Tuning a minibinder against a PpiC domain-containing protein

The target is a PpiC domain-containing protein from Nitratifractor sp.

Target sequence: MFKAPEQVHARHILVKSEKEAKEIIDALKALKGDKLKAKFVELAKAKSTGPSGPKGGDLGYFGKGQMVKEFQDAAFALKNGELTTAPVKTQFGYHIIFVEDKKPAGVAPFEQVKKSIMAKMRQEQFKKVVDDAINKEKASVKVSNSLESSDSNTTK

Starting binder: SRSERRKIVLRILARAMKKMKEKGASPESSRLFYDFYVKLRNKKEMDEEDLRAFLFLMADFKGALDD

Predicted complex (target, then binder):
């Protein structure tokens, strides 16, 4: 049994205008369950400006502190199967957010926490890339990473 | 330091945009990354909100650090 932080699995549609975001919400608000998810995925592929759009806006699981504040607050306020009732403005534009699954904080079997552990490891990987590059810059030496995909991301 | 973090994040974003182009990302998606890159380039340092924005973009483009 492992202690797990609160996590949400969400999708989003990102558009440039509040009007377009409201129109998308209006198209979705009467739908429920599988029909809502299917239409959300369709509209994300058709209209989202984010690179997740072709994959139905899927962001995977994330915890608090891993997304911009406005997006986080809106996503964690939703229940399973709900979408935002008003556009969510961030520096990137206007979002419509749909929550597929919400895992509360608590103690859970490893299989239930595996995804949140992997998501945290992914975030630590990004942080490690940044920290490693800082350390190399302090040494004033351009040191290549030691492995095949030892791209400049891990050094800078 | 927050200034050093900014420089490193800028390098990561530049690499991600190159990968987006290689993978045929839409102009809108590429512009999303570019606008954030320019915003950070014009600042002296990253704050916590900038870090969260960066993490959001990495989640939205899951291939950002792929080879």
């Amino acid at each position: 049994m492992f202690k797990a932080p609160e996590q949400v699995h969400a999708r989003h549609i990102l558009v440039k205008s509040e009007k377009e975001a409201k129109e998308i919400i209006d198209a979705l608000k009467a739908l429920k369950g599988d029909k809502l998810k299917a239409k959300f995925v369709e509209l994300a592929k058709a209209k989202s400006t984010g690179p997740s759009g072709p994959k139905g806006g899927d962001l995977g699981y994330f915890g608090k502190g891993q997304m911009v504040k406005e997006f986080q607050d809106a996503a964690f306020a939703l229940k399973n199967g709900e979408l935002t009732t008003a556009p969510v403005k961030t520096q990137f534009g206007y979002h419509i957010i749909f929550v597929e699954d919400k895992k509360p904080a608590g103690v859970a079997p490893f299989e239930q926490v595996k995804k949140s552990i992997m998501a945290k490891m992914r975030q630590e990987q990004f942080k490690k890339v940044v920290d490693d590059a800082i350390n190399k810059e302090k040494a004033s030496v351009k040191v290549s990473n030691s492995l095949e995909s030892s791209d400049s991301n891990t050094t800078k | 330091s927050r200034s050093e973090r900014r420089k490193i994040v800028l390098r990561i974003l530049a690499r991600a945009m190159k990968k987006m182009k290689e993978k045929g990302a839409s102009p809108e998606s590429s512009r999303l990354f570019y606008d954030f890159y320019v915003k950070l380039r014009n600042k002296k340092e990253m704050d916590e909100e900038d870090l969260r924005a960066f993490l959001f973009l990495m989640a939205d483009f899951k291939g950002a650090l792929d080879d």

Every structure, gain, loss and tie described here is computed rather than measured.

1. Could R15N and D60N boost affinity over the starting design, the first parent? No, predicted binding falls sharply. In the binder's first helix, R15 only grazes the target and N15 makes no lasting contact. In its third helix, N60 keeps D60's hydrogen bonds to target H12 and S52, but loses a backbone-to-backbone bond with S52 as the pose shifts. That bond or the acid's charge may matter, though neither mutation is tested alone.

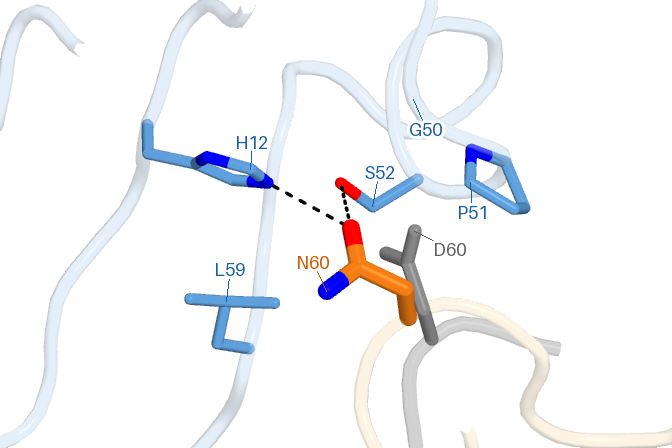
D60N near target H12, P51 and S52, with the old side chain gray, the new one orange and target residues blue. Here and below, any dashes link polar atoms that lie close in one sampled model; the text follows the consensus of the predictions, so the two can differ.

2. What do E28M and R52K do to complex formation? It is predicted to be strongly disfavoured. Binder position 28, in the second helix, touches target T49 either way. Third-helix R52 lies against target M67 and V68 and hydrogen-bonds to Q72, whereas K52 barely reaches that loop, suggesting that charge alone cannot replace arginine's longer, branched tip. Binder D67 gains a salt bridge to target K55, but backbone bonds to target T49 and S52 disappear.

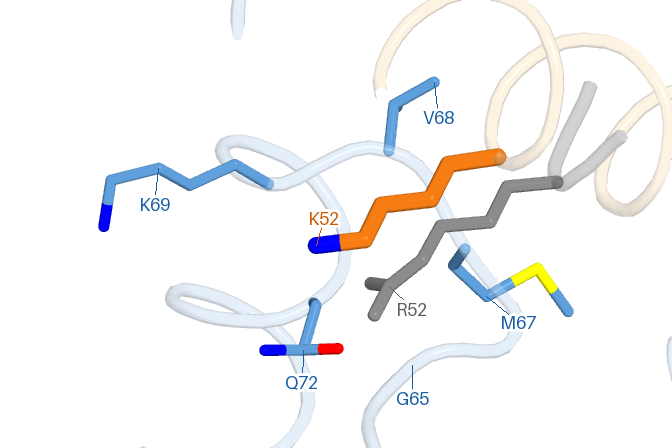
R52K beside target M67, V68 and Q72.

3. If R11F and R15N were made, would binding suffer? Yes, it is expected to weaken. In the first helix, F11 reaches target A133 where R11 had no stable partner, and N15 again finds none. The binder shifts, losing D60's backbone bond to target S52 and F61's contact with target P51. These losses may outweigh the new hydrophobic contact.

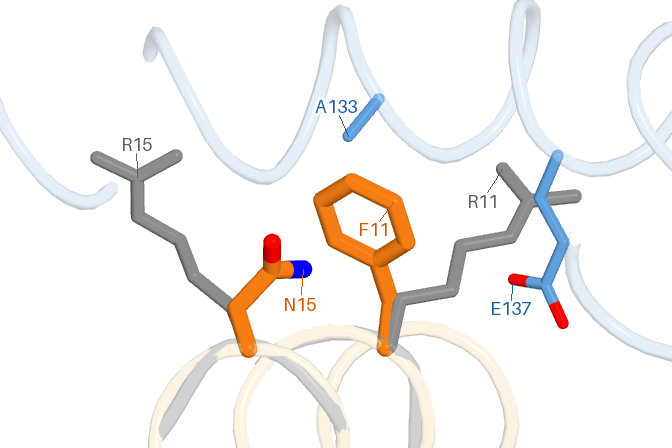
R11F and R15N near target A133 and E137, with the old binder laid onto the new pose.

4. Is complex formation favoured or disfavoured by R11S and F61V? Favoured, the prediction says, and this variant becomes the parent. Binder position 11 has no lasting contact before or after, and third-helix V61 rests on target P51 as F61 did. Smaller side chains may let the binder settle closer, since D60 now also presses against target H12, but the contacts explain little.

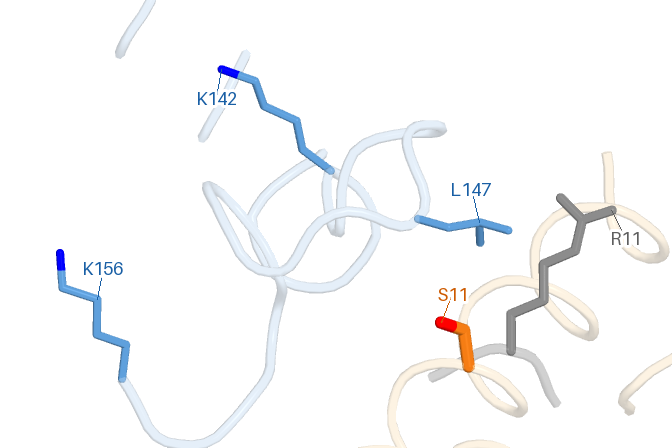
R11S with target K142, L147 and K156.

5. Where does the S11L, L32Q variant land relative to the parent? Far below it in predicted binding. Binder L11 meets target V130, and the repositioned first helix picks up target F110 and I117. However, second-helix L32 lay across target L14 and F92, while Q32 keeps only F92, and binder K39 loses its hydrogen bond to target Q91. A polar amide probably suits this greasy patch poorly.

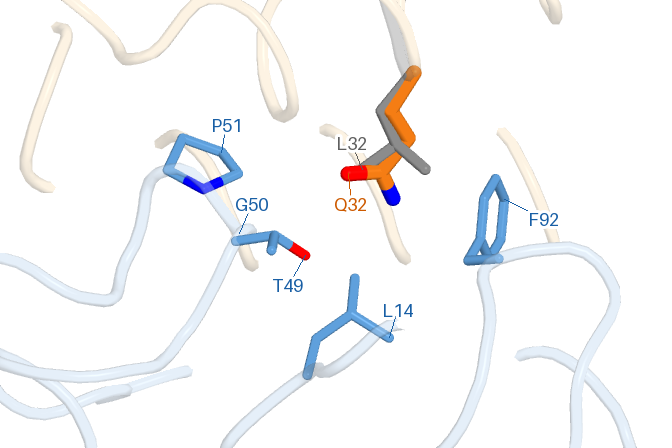
L32Q near target L14 and F92, with the old binder laid onto the new pose.

6. Tighter or looser binding after F56M and G63D? Tighter, as modelled, so this round supplies the next parent. Binder F56, in the third helix, sits among target H12, M67, F71, F92 and H95. M56 gives up both histidines and adds V68, so a flexible chain may fit the hydrophobic side of this pocket better. Binder D63 leans on target K55, which glycine only brushed, although it lies near the like-charged target D58. Either mutation could carry the gain.

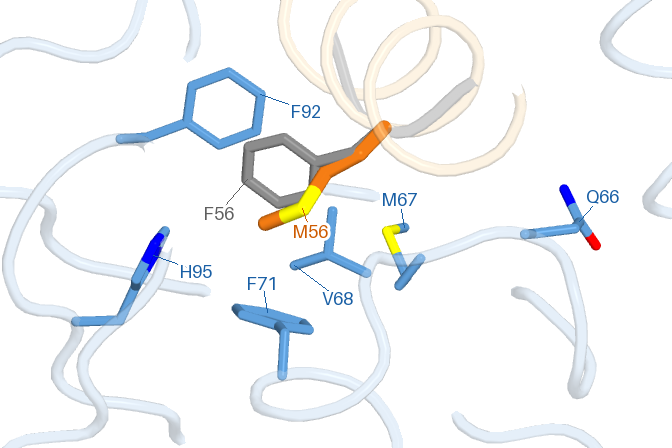
F56M among target M67, V68, F71 and F92, with the old binder laid onto the new pose.

7. Could D63K and A64P boost affinity for the target? Yes, predicted binding improves, and both are carried forward. Near the end of the binder's third helix, K63 turns the likely repulsion from target D58 into a salt bridge. P64 nestles against target S52 and K55, where alanine had no regular contact. Charge matching and the proline ring are both plausible contributors.

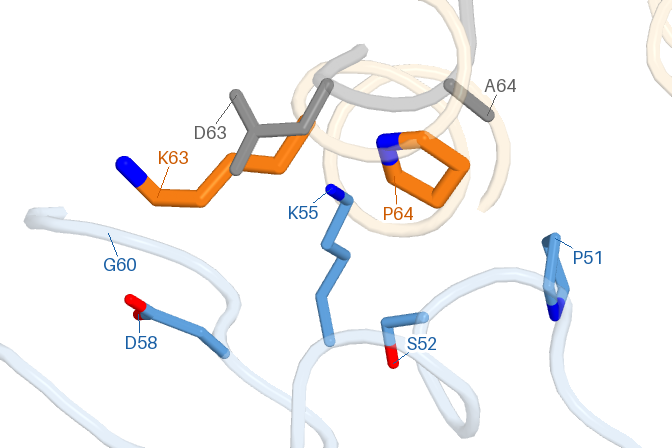
D63K and A64P near target S52, K55 and D58, with the old binder laid onto the new pose.

8. How does complex formation respond to E49K and D66L? It is predicted to be disfavoured. Third-helix E49 touches target V68 but sits near the acidic target E70, so reversing its charge looks attractive. Yet K49 holds no contact, and binder K39's bond to target Q91 goes as the pose moves. Position 66, in the binder's tail, stays unengaged. The lost contacts may cost more than the repulsion did.

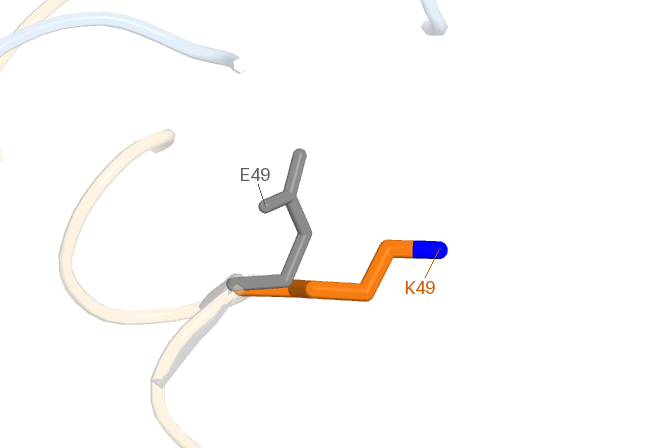
E49K, with the old binder laid onto the new pose and no target residue close enough to draw.

9. If K63D and D66L were made, would binding suffer? Yes, the predicted loss is large. Binder D63 forfeits the salt bridge to target D58, and neighbouring P64 comes away from target S52 and K55. Binder L66 now reaches target F126 and V129, without rescuing the design. This supports lysine over aspartate at 63, although D66L also featured in the previous round's decline.

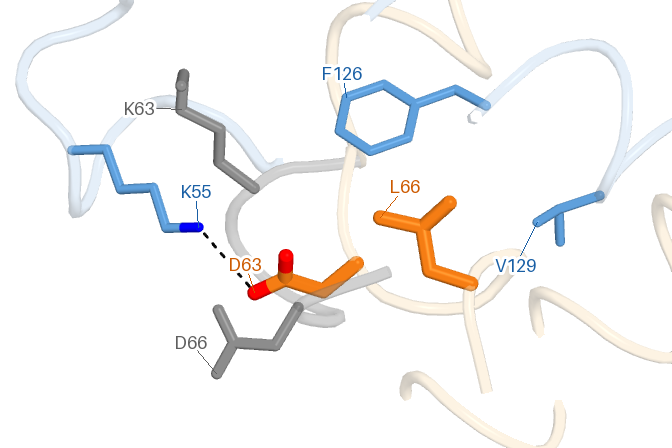
K63D and D66L with target K55, F126 and V129, the old binder laid onto the new pose.

10. Is complex formation favoured or disfavoured by R15Y and E28A? Disfavoured, by prediction. Binder Y15 lies against target I117 and M121, where arginine had no firm contact, and A28 still touches target T49. The pose shifts, but the contacts do not account for the decline.

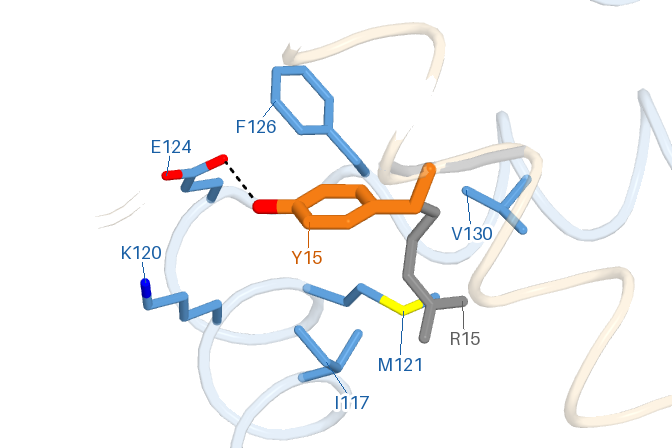
R15Y near target I117 and M121, with the old binder laid onto the new pose.

11. Where does the M20K, A53K variant land relative to the parent? Far below it, with no reliable complex predicted. In the parent, first-helix M20 rests on target P51 and third-helix A53 on target F92. Both mutations put a long, charged chain against a nonpolar ring, and either could disrupt the fit.

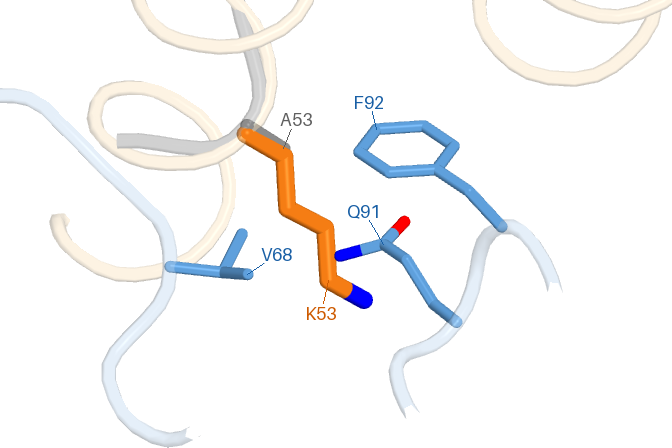
A53K near target V68, Q91 and F92, with the variant laid onto the parent's pose.

12. Tighter or looser binding after I8L and L32Y? Looser, as computed. First-helix I8 touches target V130 and I134, while L8 keeps only V130. Binder Y32 retains target L14 and F92 and extends to G50 and P51. The lost I134 contact may be responsible, or tyrosine may fit less well than leucine despite its reach.

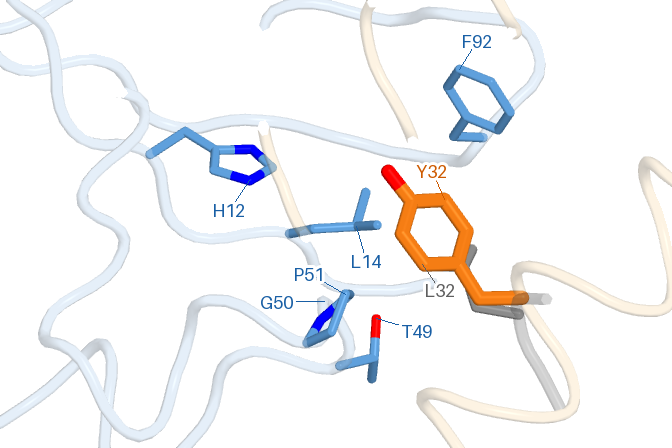
L32Y among target L14, G50, P51 and F92.

13. Could E28P and A53F boost affinity for the target? No, predicted binding drops steeply and the binder has no dependable placement. Proline could distort the binder's second helix beside target T49, and phenylalanine could crowd target F92. Together with A53K, this suggests little room at 53, though both come with another mutation.

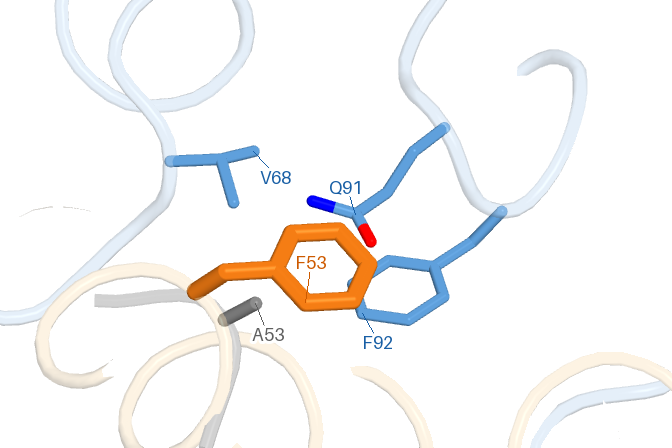
A53F near target V68, Q91 and F92, with the variant laid onto the parent's pose.

14. What do E4D and A59L do to complex formation? They are predicted to leave it about level, so the parent stays. Binder position 4 remains unengaged. Third-helix L59 lies against target Q66 and M67, where alanine scarcely reached the surface. Binder F36 gains target F92, but binder S29 loses a hydrogen bond to the target G50 backbone, so the changes may cancel.

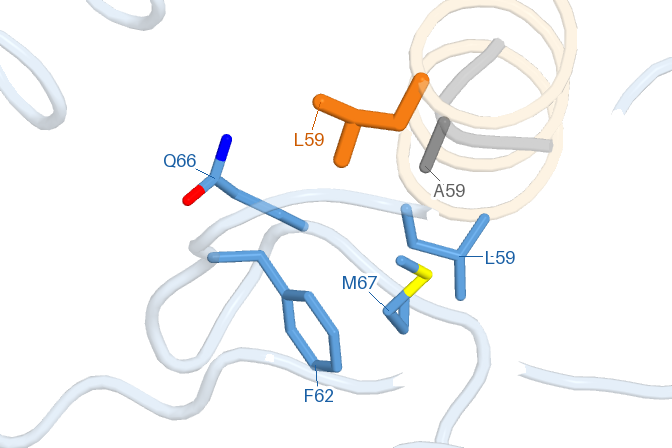
A59L near target Q66 and M67.

15. If F36V and K63R were made, would binding suffer? Yes, it is expected to fall. Second-helix V36 touches target F92, whereas F36 only skimmed target Q91. Binder R63 keeps the positive charge yet loses the salt bridge to target D58, suggesting that side-chain shape matters too. Binder S29, K39 and E49 also lose contacts.

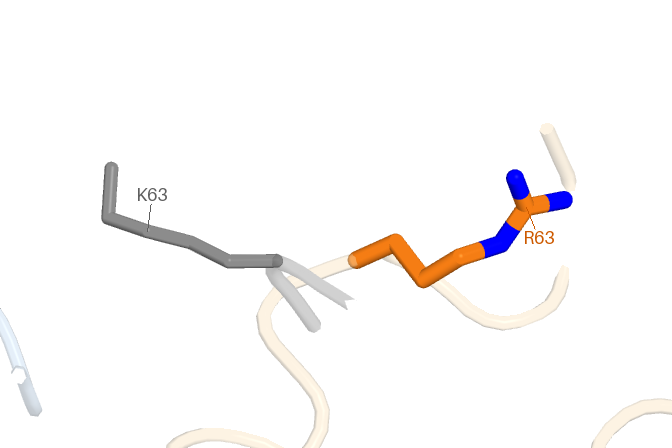
K63R, with the old binder laid onto the new pose and no target residue close enough to draw.

16. Is complex formation favoured or disfavoured by E49I and D60S? Strongly disfavoured, in the prediction. Binder I49 leaves target V68, as K49 did. Binder S60 keeps the backbone bond to target S52 but loses aspartate's side-chain hydrogen bonds to target H12 and S52, probably because serine is too short. The pose shifts, and binder K63's salt bridge breaks too.

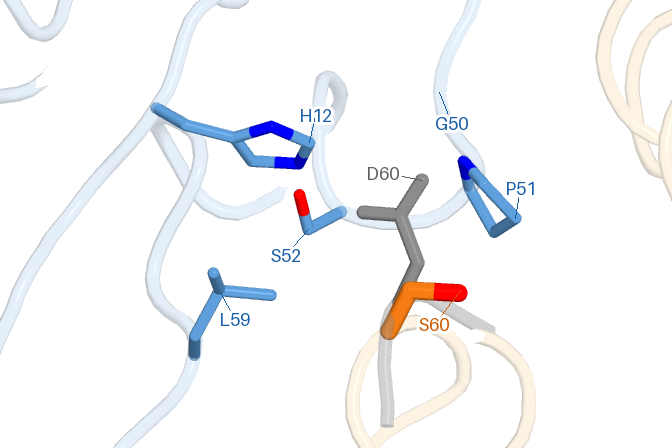
D60S near target H12, P51 and S52.

The best design comes from round 7. It differs from the start by R11S, F56M, F61V, G63K and A64P, and is predicted to bind far better, with a confidently modelled interface.

Final binder: SRSERRKIVLSILARAMKKMKEKGASPESSRLFYDFYVKLRNKKEMDEEDLRAFLMLMADVKKPLDD

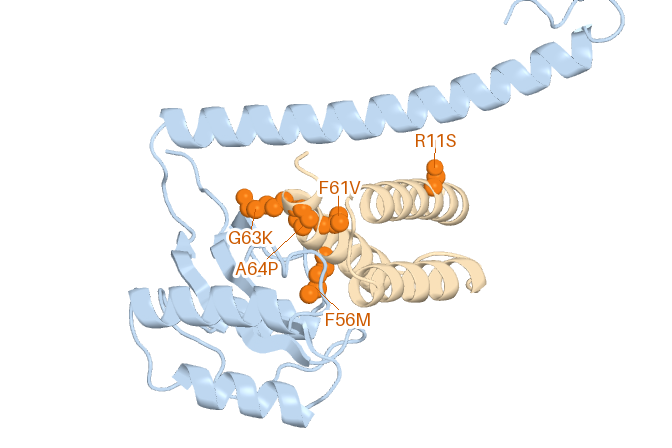
The final complex, target pale blue and binder pale orange, with side chains that differ from the start as orange spheres.

Because mutations come in pairs, each preference is an inference. The predictions favour a hydrophobic centre: binder L32 on target L14 and F92, a small A53 and L57 against F92, and M56 among target M67, V68, F71 and F92. Binder M20, F33 and V61 cover target P51, while I8 meets target V130 and I134.

Around this centre, they favour specific polar partners: binder D60 for target H12 and S52, R52 for Q72, K39 for Q91, S29 for the T49 and G50 backbone, and K63 for D58, with P64 alongside. They discourage bulk at binder 53, polar groups at 32, and replacing E49, R52, D60 or K63, even with similar residues. Added hydrophobic contacts at 11, 15 or 66 bring no predicted gain in the pairs tried.